The target is a SnoaL-like domain-containing protein.

Target sequence: METPLAREDEPAAPGANASPGRHRMSPEREVQQVLARYVRAADARDGAAMSNLFTPDGQVETYYVHAGKPELIFVLSGREAIAHAVSNLMKPHPDRGWSHHTTYDLIIEVDGDRATIDAQFITYNVVGDARPAEGWPAGTLGVQGKITPIESGYYQPSLRQTEDGWKIARHRILMDMPMAIPGA

Starting minibinder sequence: SEEEVKEALEKLDEVGIEDIVKEAQKMTPKDGVEAIFKTFLEYLGEDLPVDVFREFLKTILKRAGVSEEKIKEYLEYGRVYYLIRSGQADI

All structures and binding outcomes here are computed predictions, and none is measured.

## Round 1: R79M+I91N

Binder R79, in helix 5, hydrogen-bonds to the backbone of target I73. Binder I91, the last residue, nestles against target V60, A85, V86 and M90, while its backbone bonds to target Y38.

In simulations of the complex, R79M+I91N is predicted to bind less favorably than the starting design, which remains the baseline. No reliable pose emerges. Losing the arginine's hydrogen bond or placing a polar amide among hydrophobic residues could each be responsible.

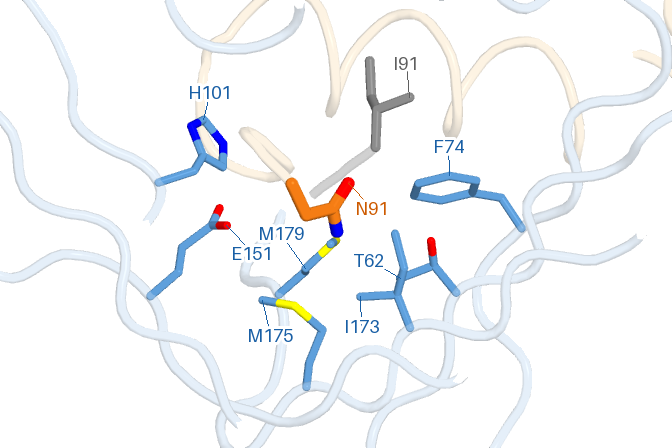
I91N with target T62, F74, H101 and M175; in close-ups, the old side chain is gray, the new one orange and target residues blue. These views use one predicted model apiece and draw its polar contacts as dashes; only those that persist from model to model count as bonds in the text.

## Round 2: V50A

Binder V50, in helix 4, rests against target P182. The V50A variant should, by prediction, bind more tightly than the baseline, and it is carried forward. Alanine keeps the proline contact, and binder E34 now reaches target L89. The smaller side chain may let the binder settle more comfortably.

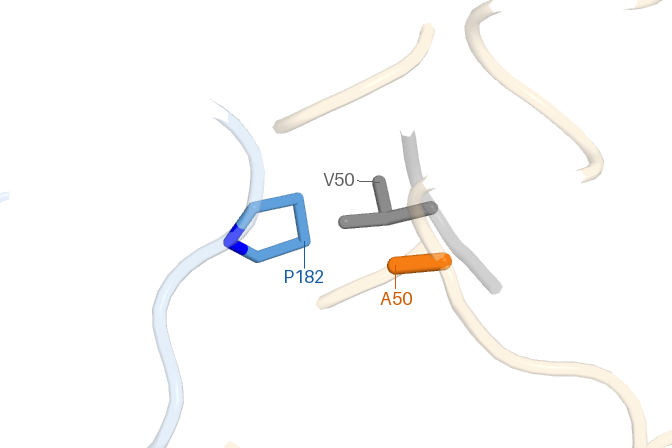
V50A beside target P182.

## Round 3: T28S

Binder T28 lies in a loop, without lasting target contact. The predicted affinity of T28S is essentially unaltered, and the baseline keeps threonine. Serine also makes no lasting contact, so the missing methyl group probably matters little.

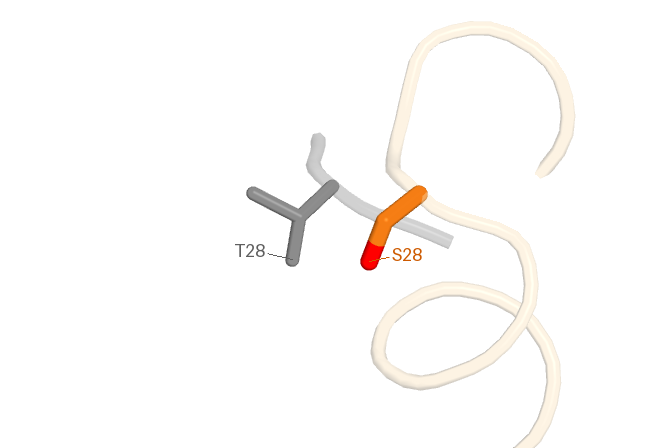
T28S, with no target residue near enough to show.

## Round 4: A89W

Binder A89, in the terminal loop, touches target F74. Applied to the baseline, A89W disfavors predicted binding and is dropped. The variant cannot be placed with confidence, but the bulky indole may be too large for this spot.

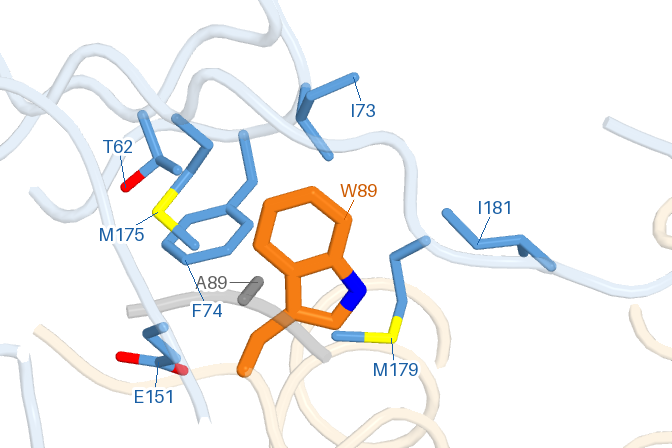
A89W with target T62, F74, M175 and M179.

## Round 5: K38F

Binder K38, in helix 3, has no persistent partner on the target. With K38F introduced, the computed verdict is improvement, and the baseline becomes V50A+K38F. The ring lies against target L89, while binder E34 gives up that contact. An aromatic face is probably a better partner for leucine than a charged side chain is.

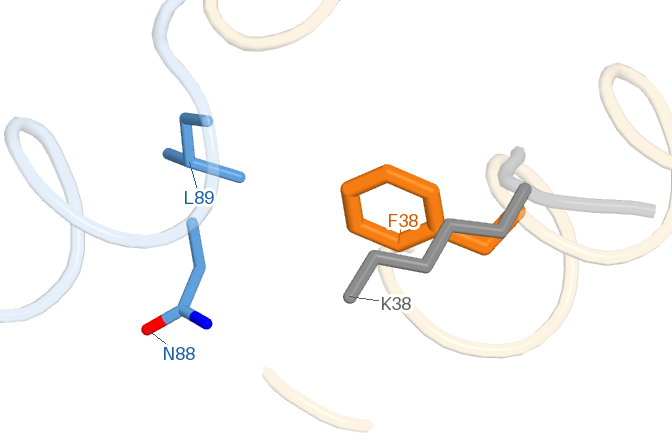
K38F beside target N88 and L89.

## Round 6: L83K

Binder L83, in helix 5, only grazes target I73. In simulations, the modelled binding of L83K is far less favorable than that of the baseline, so leucine stays.

Lysine bonds to the backbone of target I73 and contacts target I73 and I181, with further contacts appearing elsewhere. However, binder R79 loses its bond to that same backbone, and binder V80 and A89 both leave target F74. The new interactions seem to come at the expense of more valuable ones.

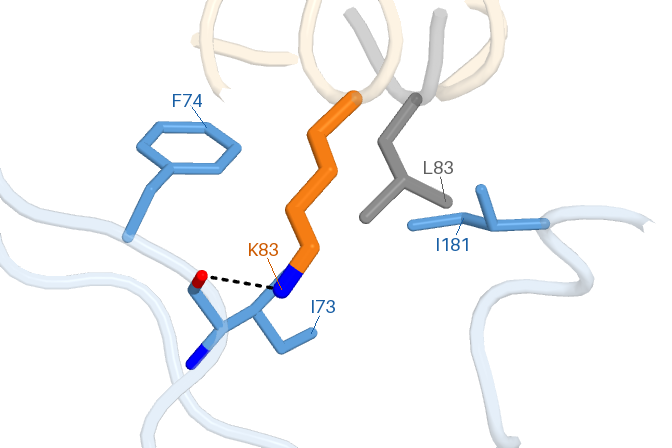
L83K with target I73, F74 and I181.

## Round 7: I84D

Binder I84, in helix 5, sits against target F74, L89 and M90. The I84D variant is expected to bind much less tightly than the baseline and is set aside. There is no dependable pose, but burying a carboxylate in this hydrophobic patch would likely strip away its water without supplying a polar partner.

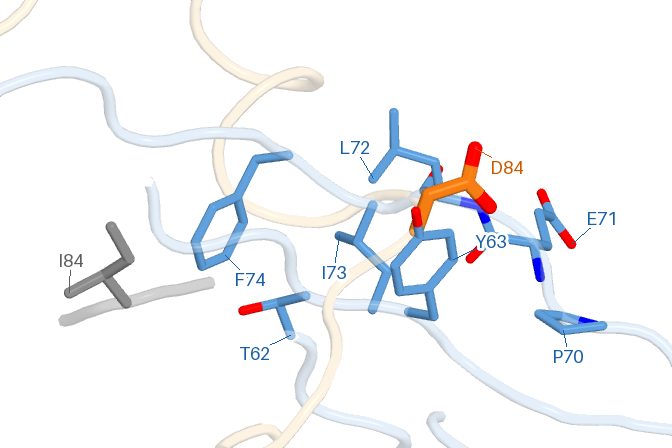
I84D overlaid on the baseline pose, with target T62, L72, I73 and F74.

## Round 8: F38H

Binder F38 covers target L89. The predicted affinity of F38H is severely compromised, and phenylalanine stays. Histidine merely brushes target N88. Binder E34 picks up target L89 and binder R85 touches target P92, apparently without compensating. The smaller, more polar ring seems a poor match for leucine.

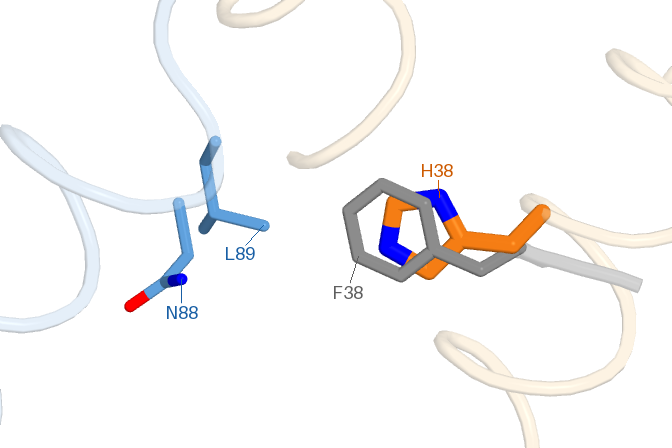
F38H beside target N88 and L89.

## Round 9: R85Y

Binder R85, in helix 5, bonds to the backbone of target N88 and lies along target K91. Applied to the baseline, R85Y disfavors modelled binding and is not kept. Tyrosine retains the K91 contact, and binder E34 reaches target L89, but the hydrogen bond disappears. A rigid ring probably cannot reach the backbone as flexible arginine does.

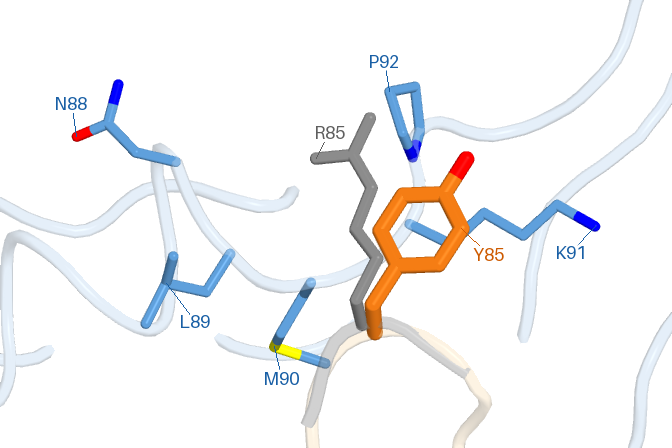
R85Y with target N88, K91 and P92.

## Round 10: D90I

Binder D90, in the terminal loop, hydrogen-bonds to target H101 and Y155 and, through its backbone, to target T62. It also touches target F121, I173, M175 and the like-charged E151.

If D90I is introduced, the predicted verdict is impairment, so aspartate stays. Isoleucine keeps the backbone bond but lies against target T62, F74 and M179, and neighboring contacts rearrange. Losing the side-chain hydrogen bonds likely outweighs any relief from charge repulsion.

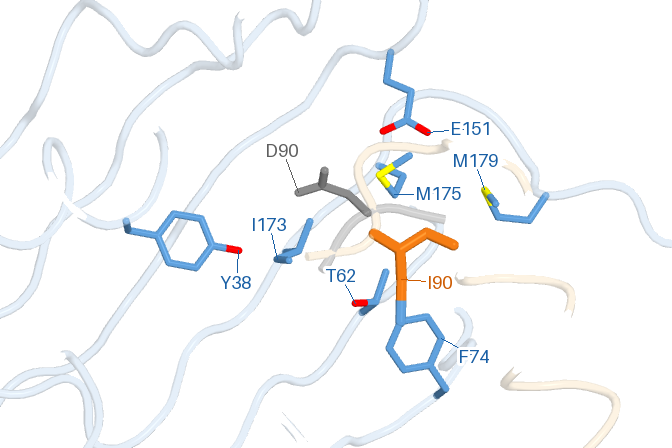
D90I with target T62, F74, E151 and M179.

## Round 11: R79K+D90E

Both substitutions preserve charge. Binder R79 bonds to the backbone of target I73, and binder D90 to target H101 and Y155. In simulations, R79K+D90E is predicted to bind less favorably than the baseline, and neither is retained.

Lysine trades the hydrogen bond for contact with target I181. Glutamate keeps target H101 but bonds to target T123 in place of Y155, still close to the charge of E151. Altered reach at either position could explain the result.

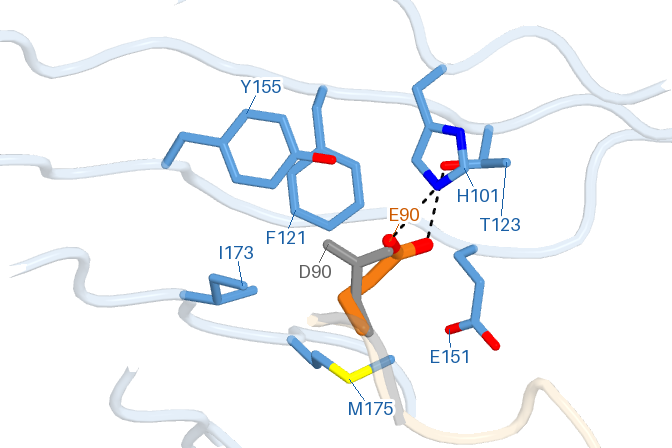
D90E with target H101, T123, E151 and Y155.

## Round 12: I84V

Binder I84 meets the patch of target F74, L89 and M90. The I84V variant should bind far less tightly than the baseline, according to the prediction, and is discarded. Valine touches the same residues, so the contacts alone do not explain the loss. Being one carbon smaller, it may fill the space less snugly.

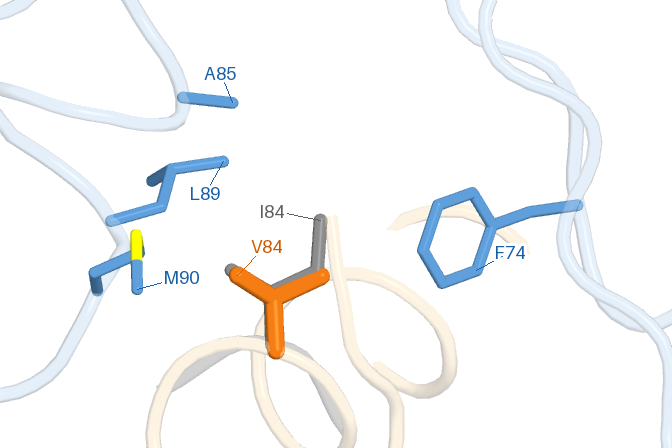
I84V with target F74, A85, L89 and M90.

## Round 13: E34H

Binder E34, in helix 3, both touches and hydrogen-bonds to target H84. Computed affinity for E34H is compromised, and glutamate stays. Histidine still touches H84, and binder I84 gains contact with target L76, but the hydrogen bond is gone. That loss is the likely cost.

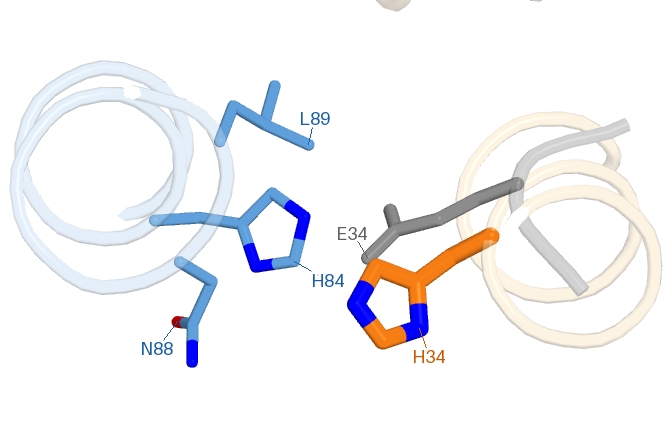
E34H with target H84, N88 and L89.

## Round 14: D47A

Binder D47 occupies a loop and has no stable target contact. Applied to the baseline, D47A is predicted to disfavor binding and is left out. Alanine finds no partner either, although binder R85 gains contact with target P92. The contacts do not explain this result.

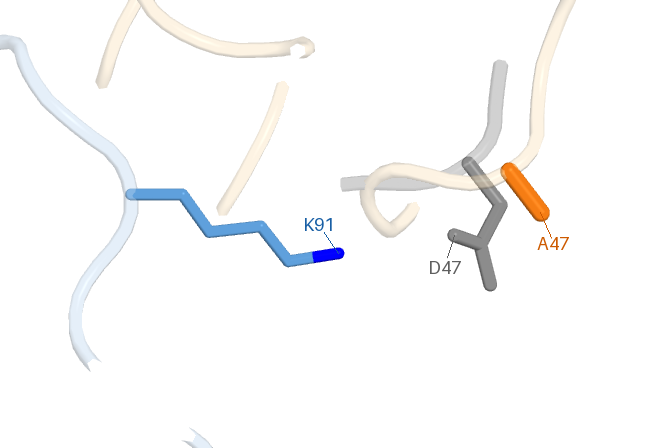
D47A with target K91.

## Round 15: A89I

Binder A89 rests on target F74. With A89I introduced, the modelled verdict is no appreciable change, and the baseline keeps alanine. Isoleucine holds F74 and adds target M179. Taken with A89W, this suggests room for moderate bulk but little reward for it.

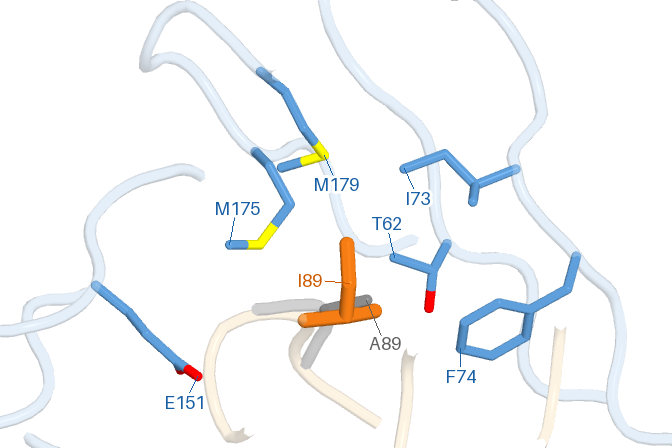
A89I with target F74, M175 and M179.

## Round 16: K30H

Binder K30, in helix 3, touches target H84 in the starting design but only skims target A81 in the baseline. In simulations, the computed binding of K30H is much less favorable than that of the baseline, so lysine stays. No trustworthy pose results, and such a faint contact does not account for so large an effect.

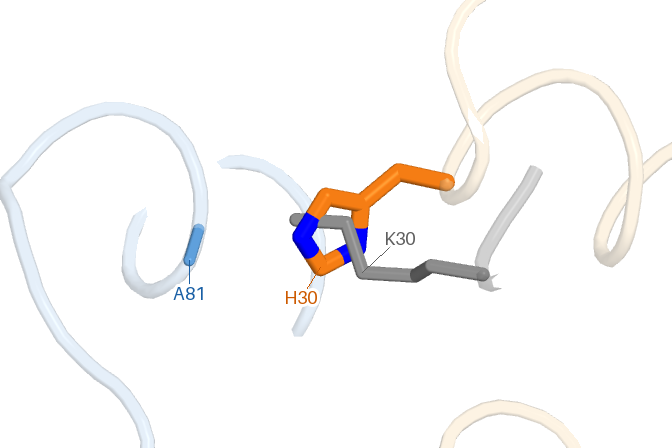
K30H beside target A81.

## Round 17: F38Y

Binder F38 lies against target L89. The F38Y variant is expected to bind less tightly than the baseline and is not adopted. Tyrosine bonds to the backbone of target N88 but loses L89. As with histidine, a more polar ring appears to sacrifice useful hydrophobic packing.

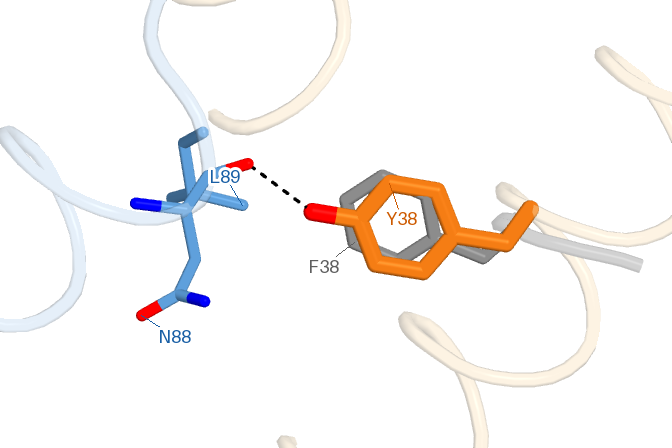
F38Y beside target N88 and L89.

## Round 18: R54H+F56S

Binder R54 and F56, both in helix 4, make no sustained target contact. Predicted affinity for R54H+F56S is improved, and both join the baseline.

Histidine settles against target P182, while serine has no steady partner. Binder E34, R79 and L83 gain contacts with target L89, I181 and M179, respectively. Ring packing against proline is a plausible contributor, but neither substitution is tested alone, so the credit belongs to the pair.

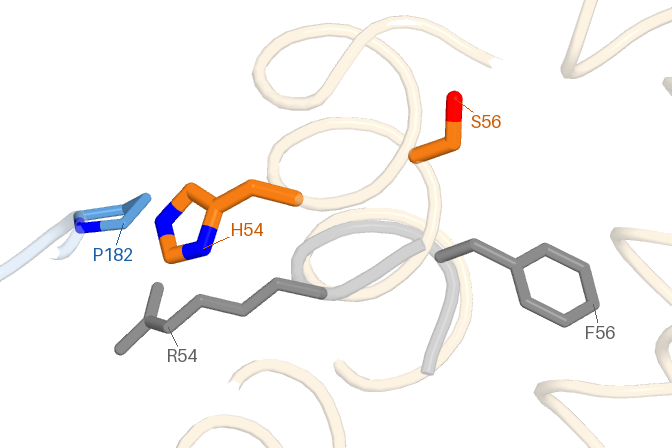
R54H+F56S with target P182.

## What the target wants

The best design overall is V50A+K38F+R54H+F56S. It is predicted to bind far better than the start, with a confidently modelled interface.

Final sequence: SEEEVKEALEKLDEVGIEDIVKEAQKMTPKDGVEAIFFTFLEYLGEDLPADVFHESLKTILKRAGVSEEKIKEYLEYGRVYYLIRSGQADI

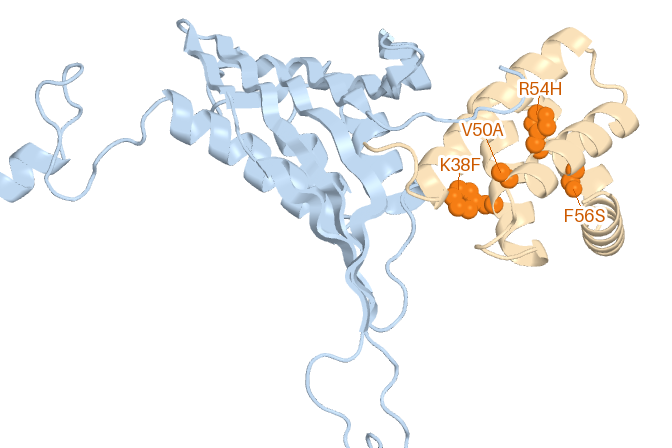
The final complex, with the target pale blue, the binder pale orange and side chains that differ from the start as orange spheres.

The predictions favor closely fitting hydrophobic side chains against target F74, L89 and M90. Binder I84 is central, flanked by V80 and Y81, and even valine is a poor replacement. At binder position 38, phenylalanine is preferred to lysine, histidine or tyrosine. Binder I91 extends this nonpolar surface, although its contribution is not isolated.

Along the target loop from M179 to P182, the predictions favor binder L83, a small alanine at 50, and H54 together with S56. The preferred polar pairings are binder E34 with target H84, binder R85 with the backbone of target N88, and binder D90 with target H101 and Y155. Binder R79 is worth retaining, though it is only varied alongside other substitutions, and binder K30 and D47 are favored for reasons the contacts leave unclear.

Predicted binding is best served by avoiding aspartate at binder position 84, lysine at 83 and tryptophan at 89, and by not trading established hydrophobic packing for a new hydrogen bond of the kind seen with L83K and F38Y.